The target is a phage gp6-like head-tail connector protein.

Target sequence: MTDADILVILKVDLQLSTTALDDYLSALIASAKEYIATEGIVLSTSTGDAMLVEMYAAYLYRQRREKVVAMPRMLRWALNNRLFEQKVGD

Starting minibinder sequence: MSVAEKIRELAERIKRRAEEVADVNPVLAAFLSHMAKFLGSFERDYEDYAKRYGISPEEAEEYMEEAIEMYERFKESVREFVRRARQ

Predicted starting complex, target first:
């Protein structure tokens, strides 16, 4: 999946139908990839990695709009499992 | 109903939603299909995941309840997306 694909899915997740936020959301997608990389994960273009990027980007969006937002536990589990799979594959 | 049964039913509903979306938005359908597969495998193996990351079985069930709420919200957003696309 491409970043454009992730953007479409992210907008559905956030219930956004406008194009007015597309540049901002694309920047959040890029930031999500950077945060995931700092955890040691080497992202591919797979649908599974796209899901991880989308979940992280949605978290960043909500975090910036609300005062108290913890990372969803499922996102933390998905990140941990993805890193584990990578390490076993190494 | 157990948390594991709730996850299994949610995965089946998401899979059906993916089939309904496929002619409207095939990228979203592929994403939903992956979510359903992920939930199915996670439901099967969540105790091993919990042990690996130091989470009690009881805490893992709480995490699963949180995941159900998150994916139910996403599923409803897709439902609304499809409804708008077909008007």
């Amino acid at each position: 999946m491409t970043d454009a694909d992730i953007l479409v899915i992210l907008k559905v997740d956030l219930q956004l139908s406008t194009t007015a936020l597309d540049d901002y959301l694309s920047a959040l997608i890029a930031s999500a990839k950077e945060y995931i990389a700092t955890e040691g994960i080497v992202l591919s273009t797979s649908t599974g990695d796209a899901m991880l990027v989308e979940m992280y980007a949605a978290y960043l969006y909500r975090q910036r709009r609300e005062k108290v937002v913890a990372m969803p536990r499922m996102l933390r589990w998905a990140l941990n499992n993805r890193l584990f799979e990578q390490k076993v594959g190494d | 109903m157990s948390v594991a049964e709730k996850i299994r039913e949610l995965a089946e509903r998401i899979k059906r939603r993916a089939e309904e979306v496929a002619d409207v938005n095939p990228v979203l359908a592929a994403f939903l299909s992956h979510m359903a597969k992920f939930l199915g495998s996670f439901e099967r193996d969540y105790e091993d995941y919990a042990k690996r990351y130091g989470i009690s079985p009881e805490e893992a069930e709480e995490y699963m309840e949180e995941a159900i709420e998150m994916y139910e919200r996403f599923k409803e957003s897709v439902r609304e997306f499809v409804r708008r696309a077909r008007q």

All structures and binding outcomes here are computed, and none has been measured.

What happens with Ile55→Val in a binder loop and Ala67→Val in helix 3?

Prediction: Computed binding goes down. Neither residue at 55 holds a steady target contact. Val67 rests on target Met74 as alanine does, but binder Phe42 loses that methionine. Crowding by the branched valine is possible, though neither substitution is tested alone.

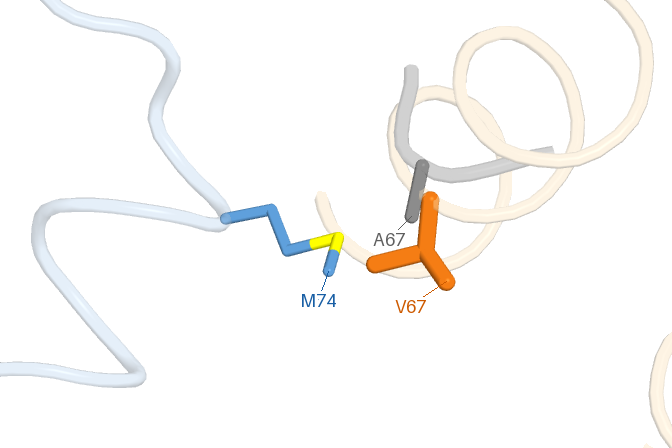
Ala67→Val beside target Met74, with the old side chain gray, the new one orange and target residues blue. Dashes in these pictures mark polar contacts in a single prediction; only those that persist from model to model count as bonds in the text.

How does Arg73→Asp in the binder's helix 3 fare?

Prediction: Computed binding holds level. The arginine lies near the like-charged target Arg62, while aspartate makes no lasting contact. Removing that apparent repulsion is not enough to displace the starting design as the template, the running best on which each trial builds.

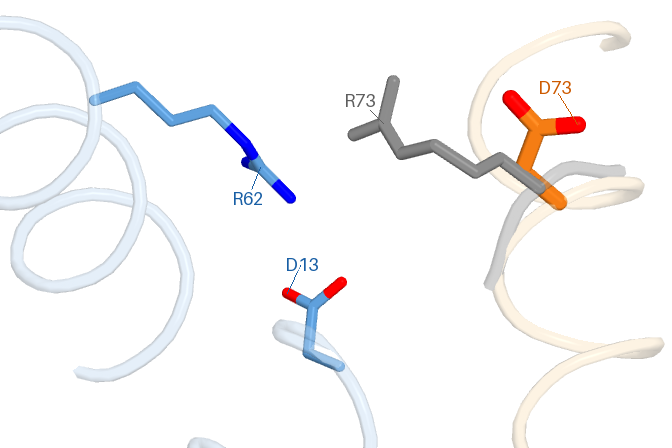
Arg73→Asp with target Asp13 and Arg62.

What follows from Tyr46→Phe in helix 2 and Phe81→Trp in helix 3?

Prediction: Computed binding barely moves. Phe46 packs against target Trp77, which tyrosine only grazes. Trp81 keeps the contact with target Val12, while binder Ser77 loses it. The aromatic swaps appear tolerated together, but the template stays.

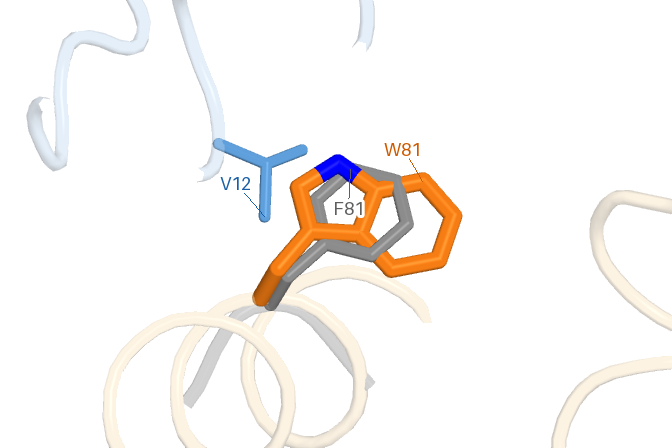
Phe81→Trp beside target Val12.

What do Tyr53→Lys in helix 2 and Ala67→Met in helix 3 do?

Prediction: Computed binding goes down. Tyr53 packs against target Asn80 and hydrogen-bonds to its backbone, whereas lysine finds no steady partner. Binder Arg52 also leaves target Phe84, while Met67 retains target Met74. Losing the tyrosine is a plausible cause, although extra bulk at 67 may contribute.

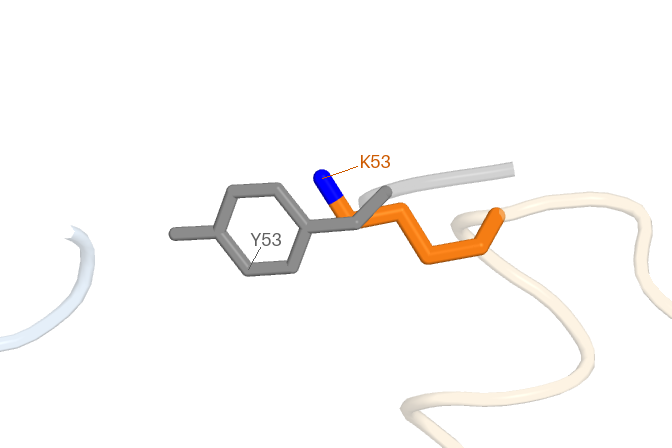
Tyr53→Lys, with the old binder overlaid on the new pose and no target residue near enough to draw.

How does the template respond to Phe74→Asp and Ser77→Asn, both in helix 3?

Prediction: Computed binding goes down sharply, and the binder can no longer be placed with confidence. In the template, Phe74 lies against target Ile9 and Asp13, while Ser77 touches target Val12 and hydrogen-bonds to Gln15. Aspartate would replace a hydrophobic ring with negative charge beside an acid, a likely but unisolated cause.

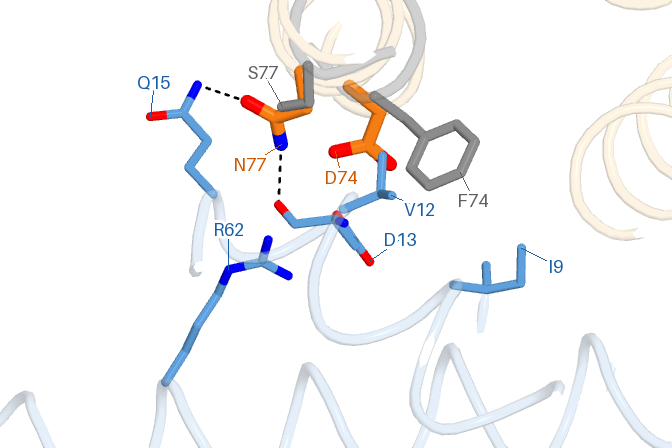
Ser77→Asn and Phe74→Asp with target Ile9, Val12, Asp13, Gln15 and Arg62.

What about Phe74→Met alone?

Prediction: Computed binding is about the same, so the template stands. Methionine keeps target Asp13 but gives up Ile9, which binder Leu28 picks up. Binder Met35 also meets target Met51. A flexible hydrophobic chain can apparently stand in for the ring.

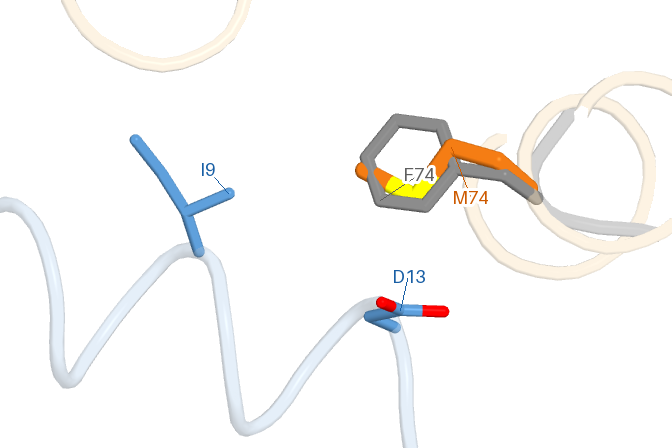
Phe74→Met with target Ile9 and Asp13.

What comes of Glu66→Arg in helix 3?

Prediction: Computed binding goes down. Glu66 packs on target Arg73 and hydrogen-bonds to its backbone, while arginine keeps only the packing. Binder Glu62 loses its salt bridge to that residue, and Leu28 replaces Phe74 on target Ile9. Positive charge probably suits this arginine's surroundings poorly.

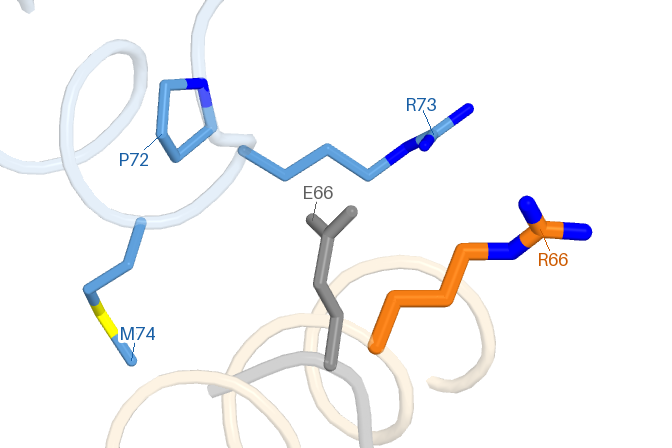
Glu66→Arg with target Pro72, Arg73 and Met74.

Where does Arg52→Met in helix 2 take the design?

Prediction: Computed binding stays level, and the template is retained. Methionine gives up arginine's contact with target Phe84, which therefore seems dispensable. Binder Tyr53 gains target Trp77, and Tyr63 hydrogen-bonds to target Arg73 as Glu62 and Glu66 lose their bonds to it. Those two bonds also vanish in the previous trial, so their loss alone is unlikely to explain that decline.

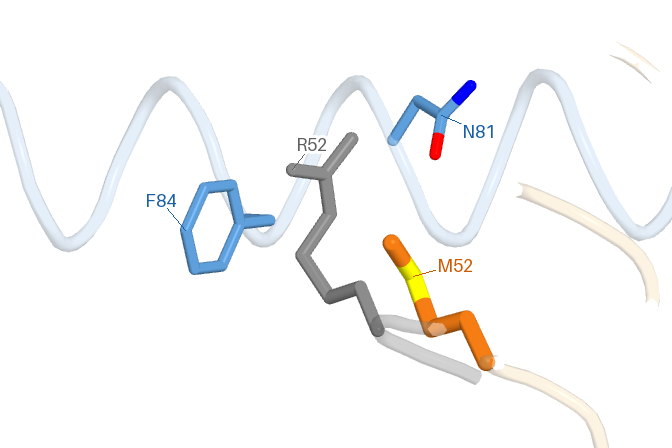
Arg52→Met with target Asn81 and Phe84.

What is the effect of Tyr63→Arg and Arg84→Lys in helix 3?

Prediction: Computed binding goes down steeply. Arg63 keeps tyrosine's packing on target Arg73 and reaches Trp77, but puts two positive charges together. Binder Glu62 and Glu66 lose their bonds to that arginine, and Phe42 leaves target Met74. Position 84 loses only a glancing touch on target Ser17, so repulsion at 63 is the likelier cause.

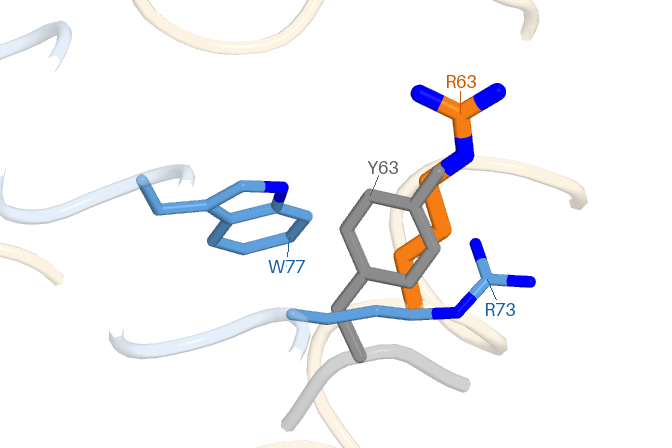
Tyr63→Arg with target Arg73 and Trp77.

How do Phe38→Met in helix 2 and Val78→Ala in helix 3 turn out?

Prediction: There is little change in computed binding, and none to the template. Met38 spans target Met51 and Met74 as phenylalanine does, while binder Met35 and Tyr71 join in on Met51. Alanine, like valine, just brushes target Val12. The methionine patch seems to accept more than one hydrophobic shape.

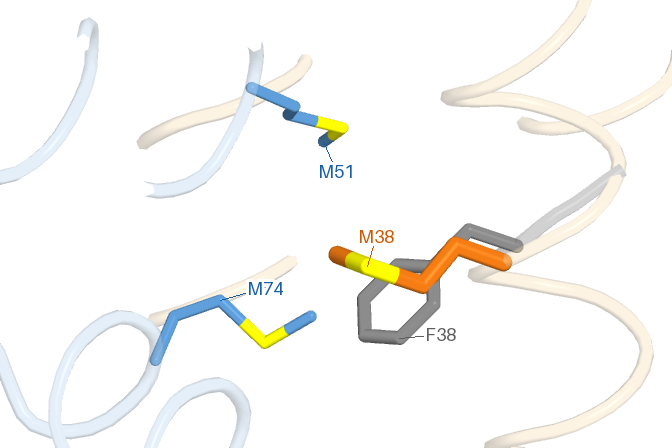
Phe38→Met with target Met51 and Met74.

What results from Phe74→Tyr together with Ser77→Tyr?

Prediction: Computed binding goes down. Tyr74 gains hydrogen bonds to target Asp13 and Glu54, but trades Ile9 for Val12. Tyr77 keeps serine's contacts and adds packing on target Gln15, while binder Phe31 loses target Met1. The new bonds may not repay the cost of burying polar groups, though the contacts give no clear explanation.

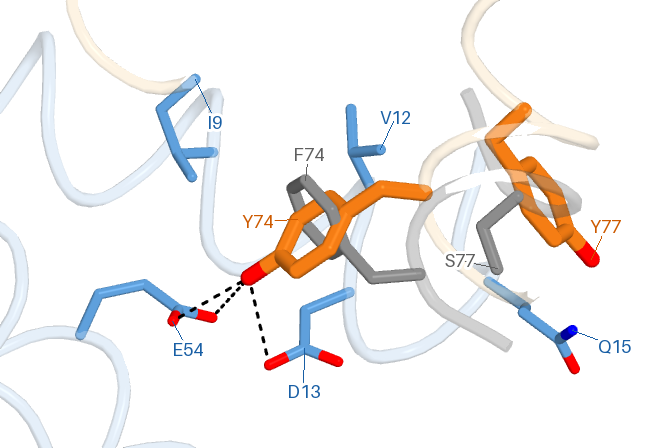
Phe74→Tyr and Ser77→Tyr with target Ile9, Val12, Asp13, Gln15 and Glu54.

What does Phe38→Tyr in helix 2 do?

Prediction: Computed binding goes up, and this design becomes the template. The ring still packs on target Met51 and Met74, and binder Met64 gains target Trp77. No hydrogen bond to the target appears for the added hydroxyl, so a subtle improvement in fit is only an inference.

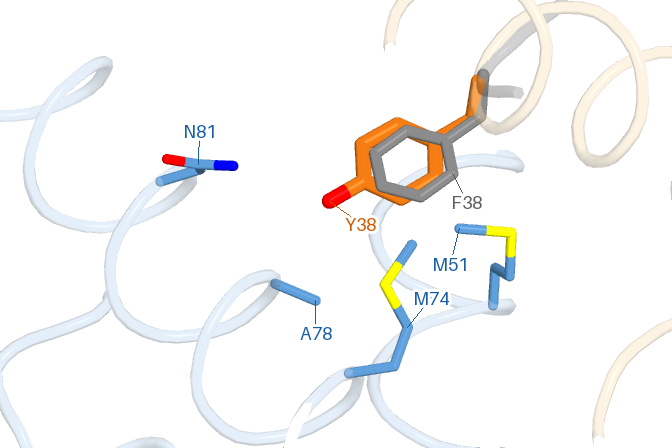
Phe38→Tyr with target Met51, Met74, Ala78 and Asn81.

What happens with Asn25→Ser in a loop and Tyr63→Ile in helix 3?

Prediction: Computed binding goes up, and both substitutions are carried forward. Serine drops asparagine's faint touch on target Val8. Isoleucine packs on target Arg73 and Trp77, as tyrosine does in the template. Binder Glu59 gains a salt bridge to that arginine and Val27 reaches target Ile9, while Glu66 leaves the arginine and Arg52 loses a hydrogen bond to target Asn81. The compact isoleucine may fit better, but the credit cannot be divided.

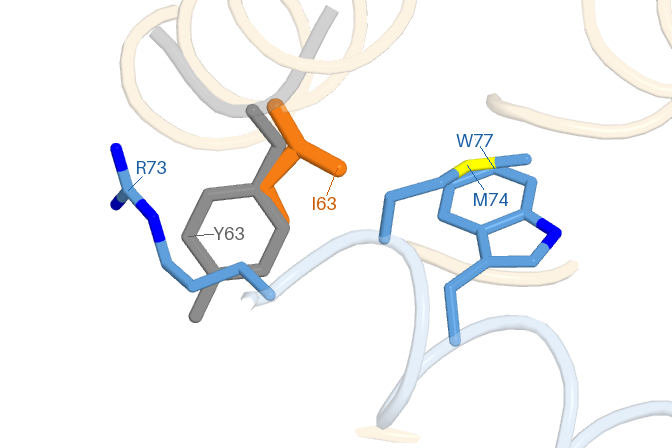
Tyr63→Ile with target Arg73, Met74 and Trp77.

How does Ile63→His compare with the template?

Prediction: Computed binding goes down a long way. Histidine packs on and hydrogen-bonds to target Arg73 but loses Trp77. Binder Glu59 and Glu62 both lose their salt bridges to the arginine, and Tyr38 leaves target Met74. Like arginine earlier, this polar residue seems ill suited to a site that accepts tyrosine and isoleucine.

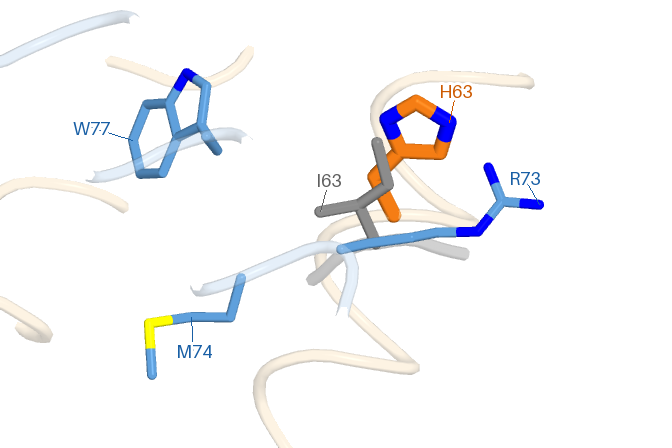
Ile63→His with target Arg73, Met74 and Trp77.

What does Val78→Ile in helix 3 bring?

Prediction: Computed binding goes down heavily. Both side chains only skim target Val12, yet binder Leu28 loses target Ile9 and Val12, and Glu59 loses its salt bridge to target Arg73. Since alanine is tolerated in an earlier pair, the added bulk may disturb the binder's own helix packing. Direct contacts do not explain the drop.

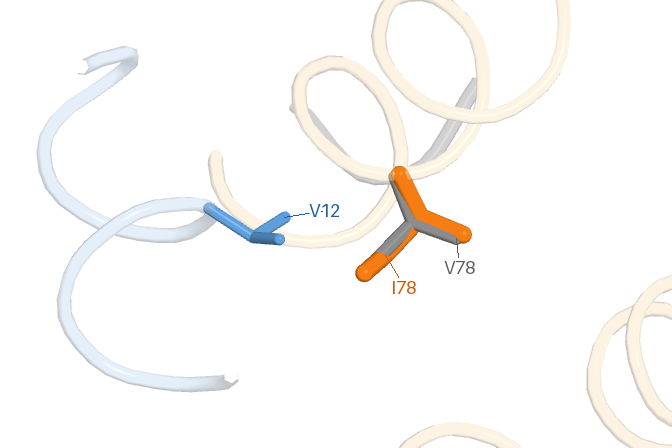
Val78→Ile beside target Val12.

What follows from Phe31→Tyr in helix 2 and Ser77→Lys in helix 3?

Prediction: Computed binding goes up, and the template takes both substitutions. Tyr31 keeps the packing on target Met1, Ile9 and Met51, and turns its contact with Glu54 into a hydrogen bond. Lys77 gives up serine's Val12 contact and Gln15 hydrogen bond, but packs on target Gln15 and Asp13, engaging the aspartate through a salt bridge and a backbone hydrogen bond. Binder Ile63 also reaches target Met74. Both new residues complement target acids, so either or both could account for the gain.

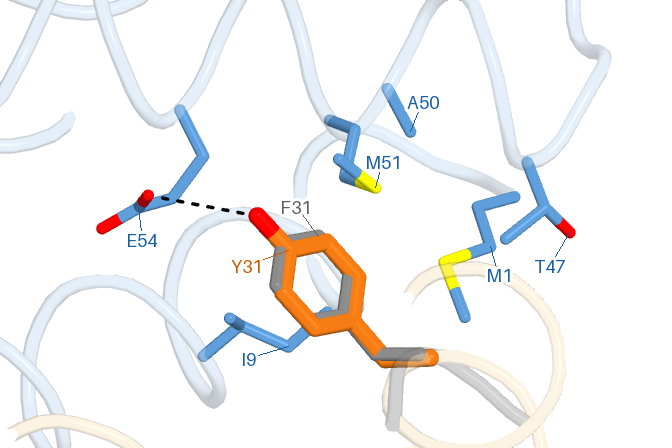
Phe31→Tyr with target Met1, Ile9, Thr47, Ala50, Met51 and Glu54.

The best design overall carries Asn25→Ser, Phe31→Tyr, Phe38→Tyr, Tyr63→Ile and Ser77→Lys. Its computed binding is far above that of the start, and its interface is predicted with confidence.

Final sequence: MSVAEKIRELAERIKRRAEEVADVSPVLAAYLSHMAKYLGSFERDYEDYAKRYGISPEEAEEIMEEAIEMYERFKEKVREFVRRARQ

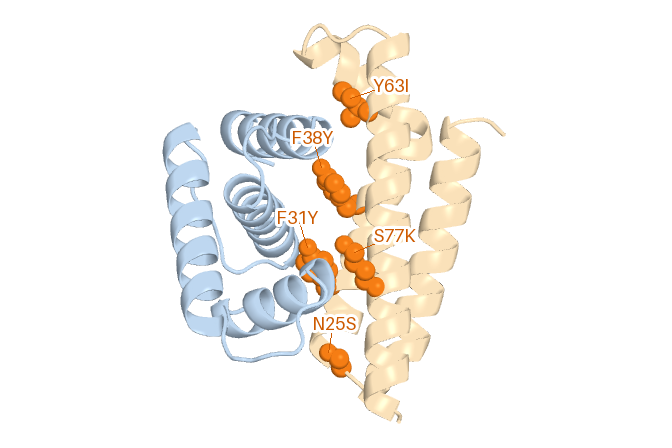
The whole final complex, with the target pale blue, the binder pale orange and side chains that differ from the start as orange spheres.

For this target, the predictions favor hydrophobic packing with well-placed polar partners. Binder Leu28, Tyr31, Phe74 and Phe81 cover the target's Ile9 and Val12 patch, with methionine also acceptable at 74. Binder Tyr38, Phe42 and Ile63 cover the stretch formed by target Met51, Met74 and Trp77, where tyrosine does best of those tried at 38 and a compact hydrophobic residue suits 63. The favored polar pairings are binder Tyr31 with target Glu54, binder Lys77 with target Asp13, binder Tyr53 with target Asn80 and Asn81, and binder glutamates 59, 62 and 66 with target Arg73.

The predictions disfavor arginine at binder positions 63 and 66, histidine at 63 and isoleucine at 78. On the weaker evidence of paired substitutions, they also argue against aspartate or tyrosine at 74, lysine at 53 and larger residues at 67.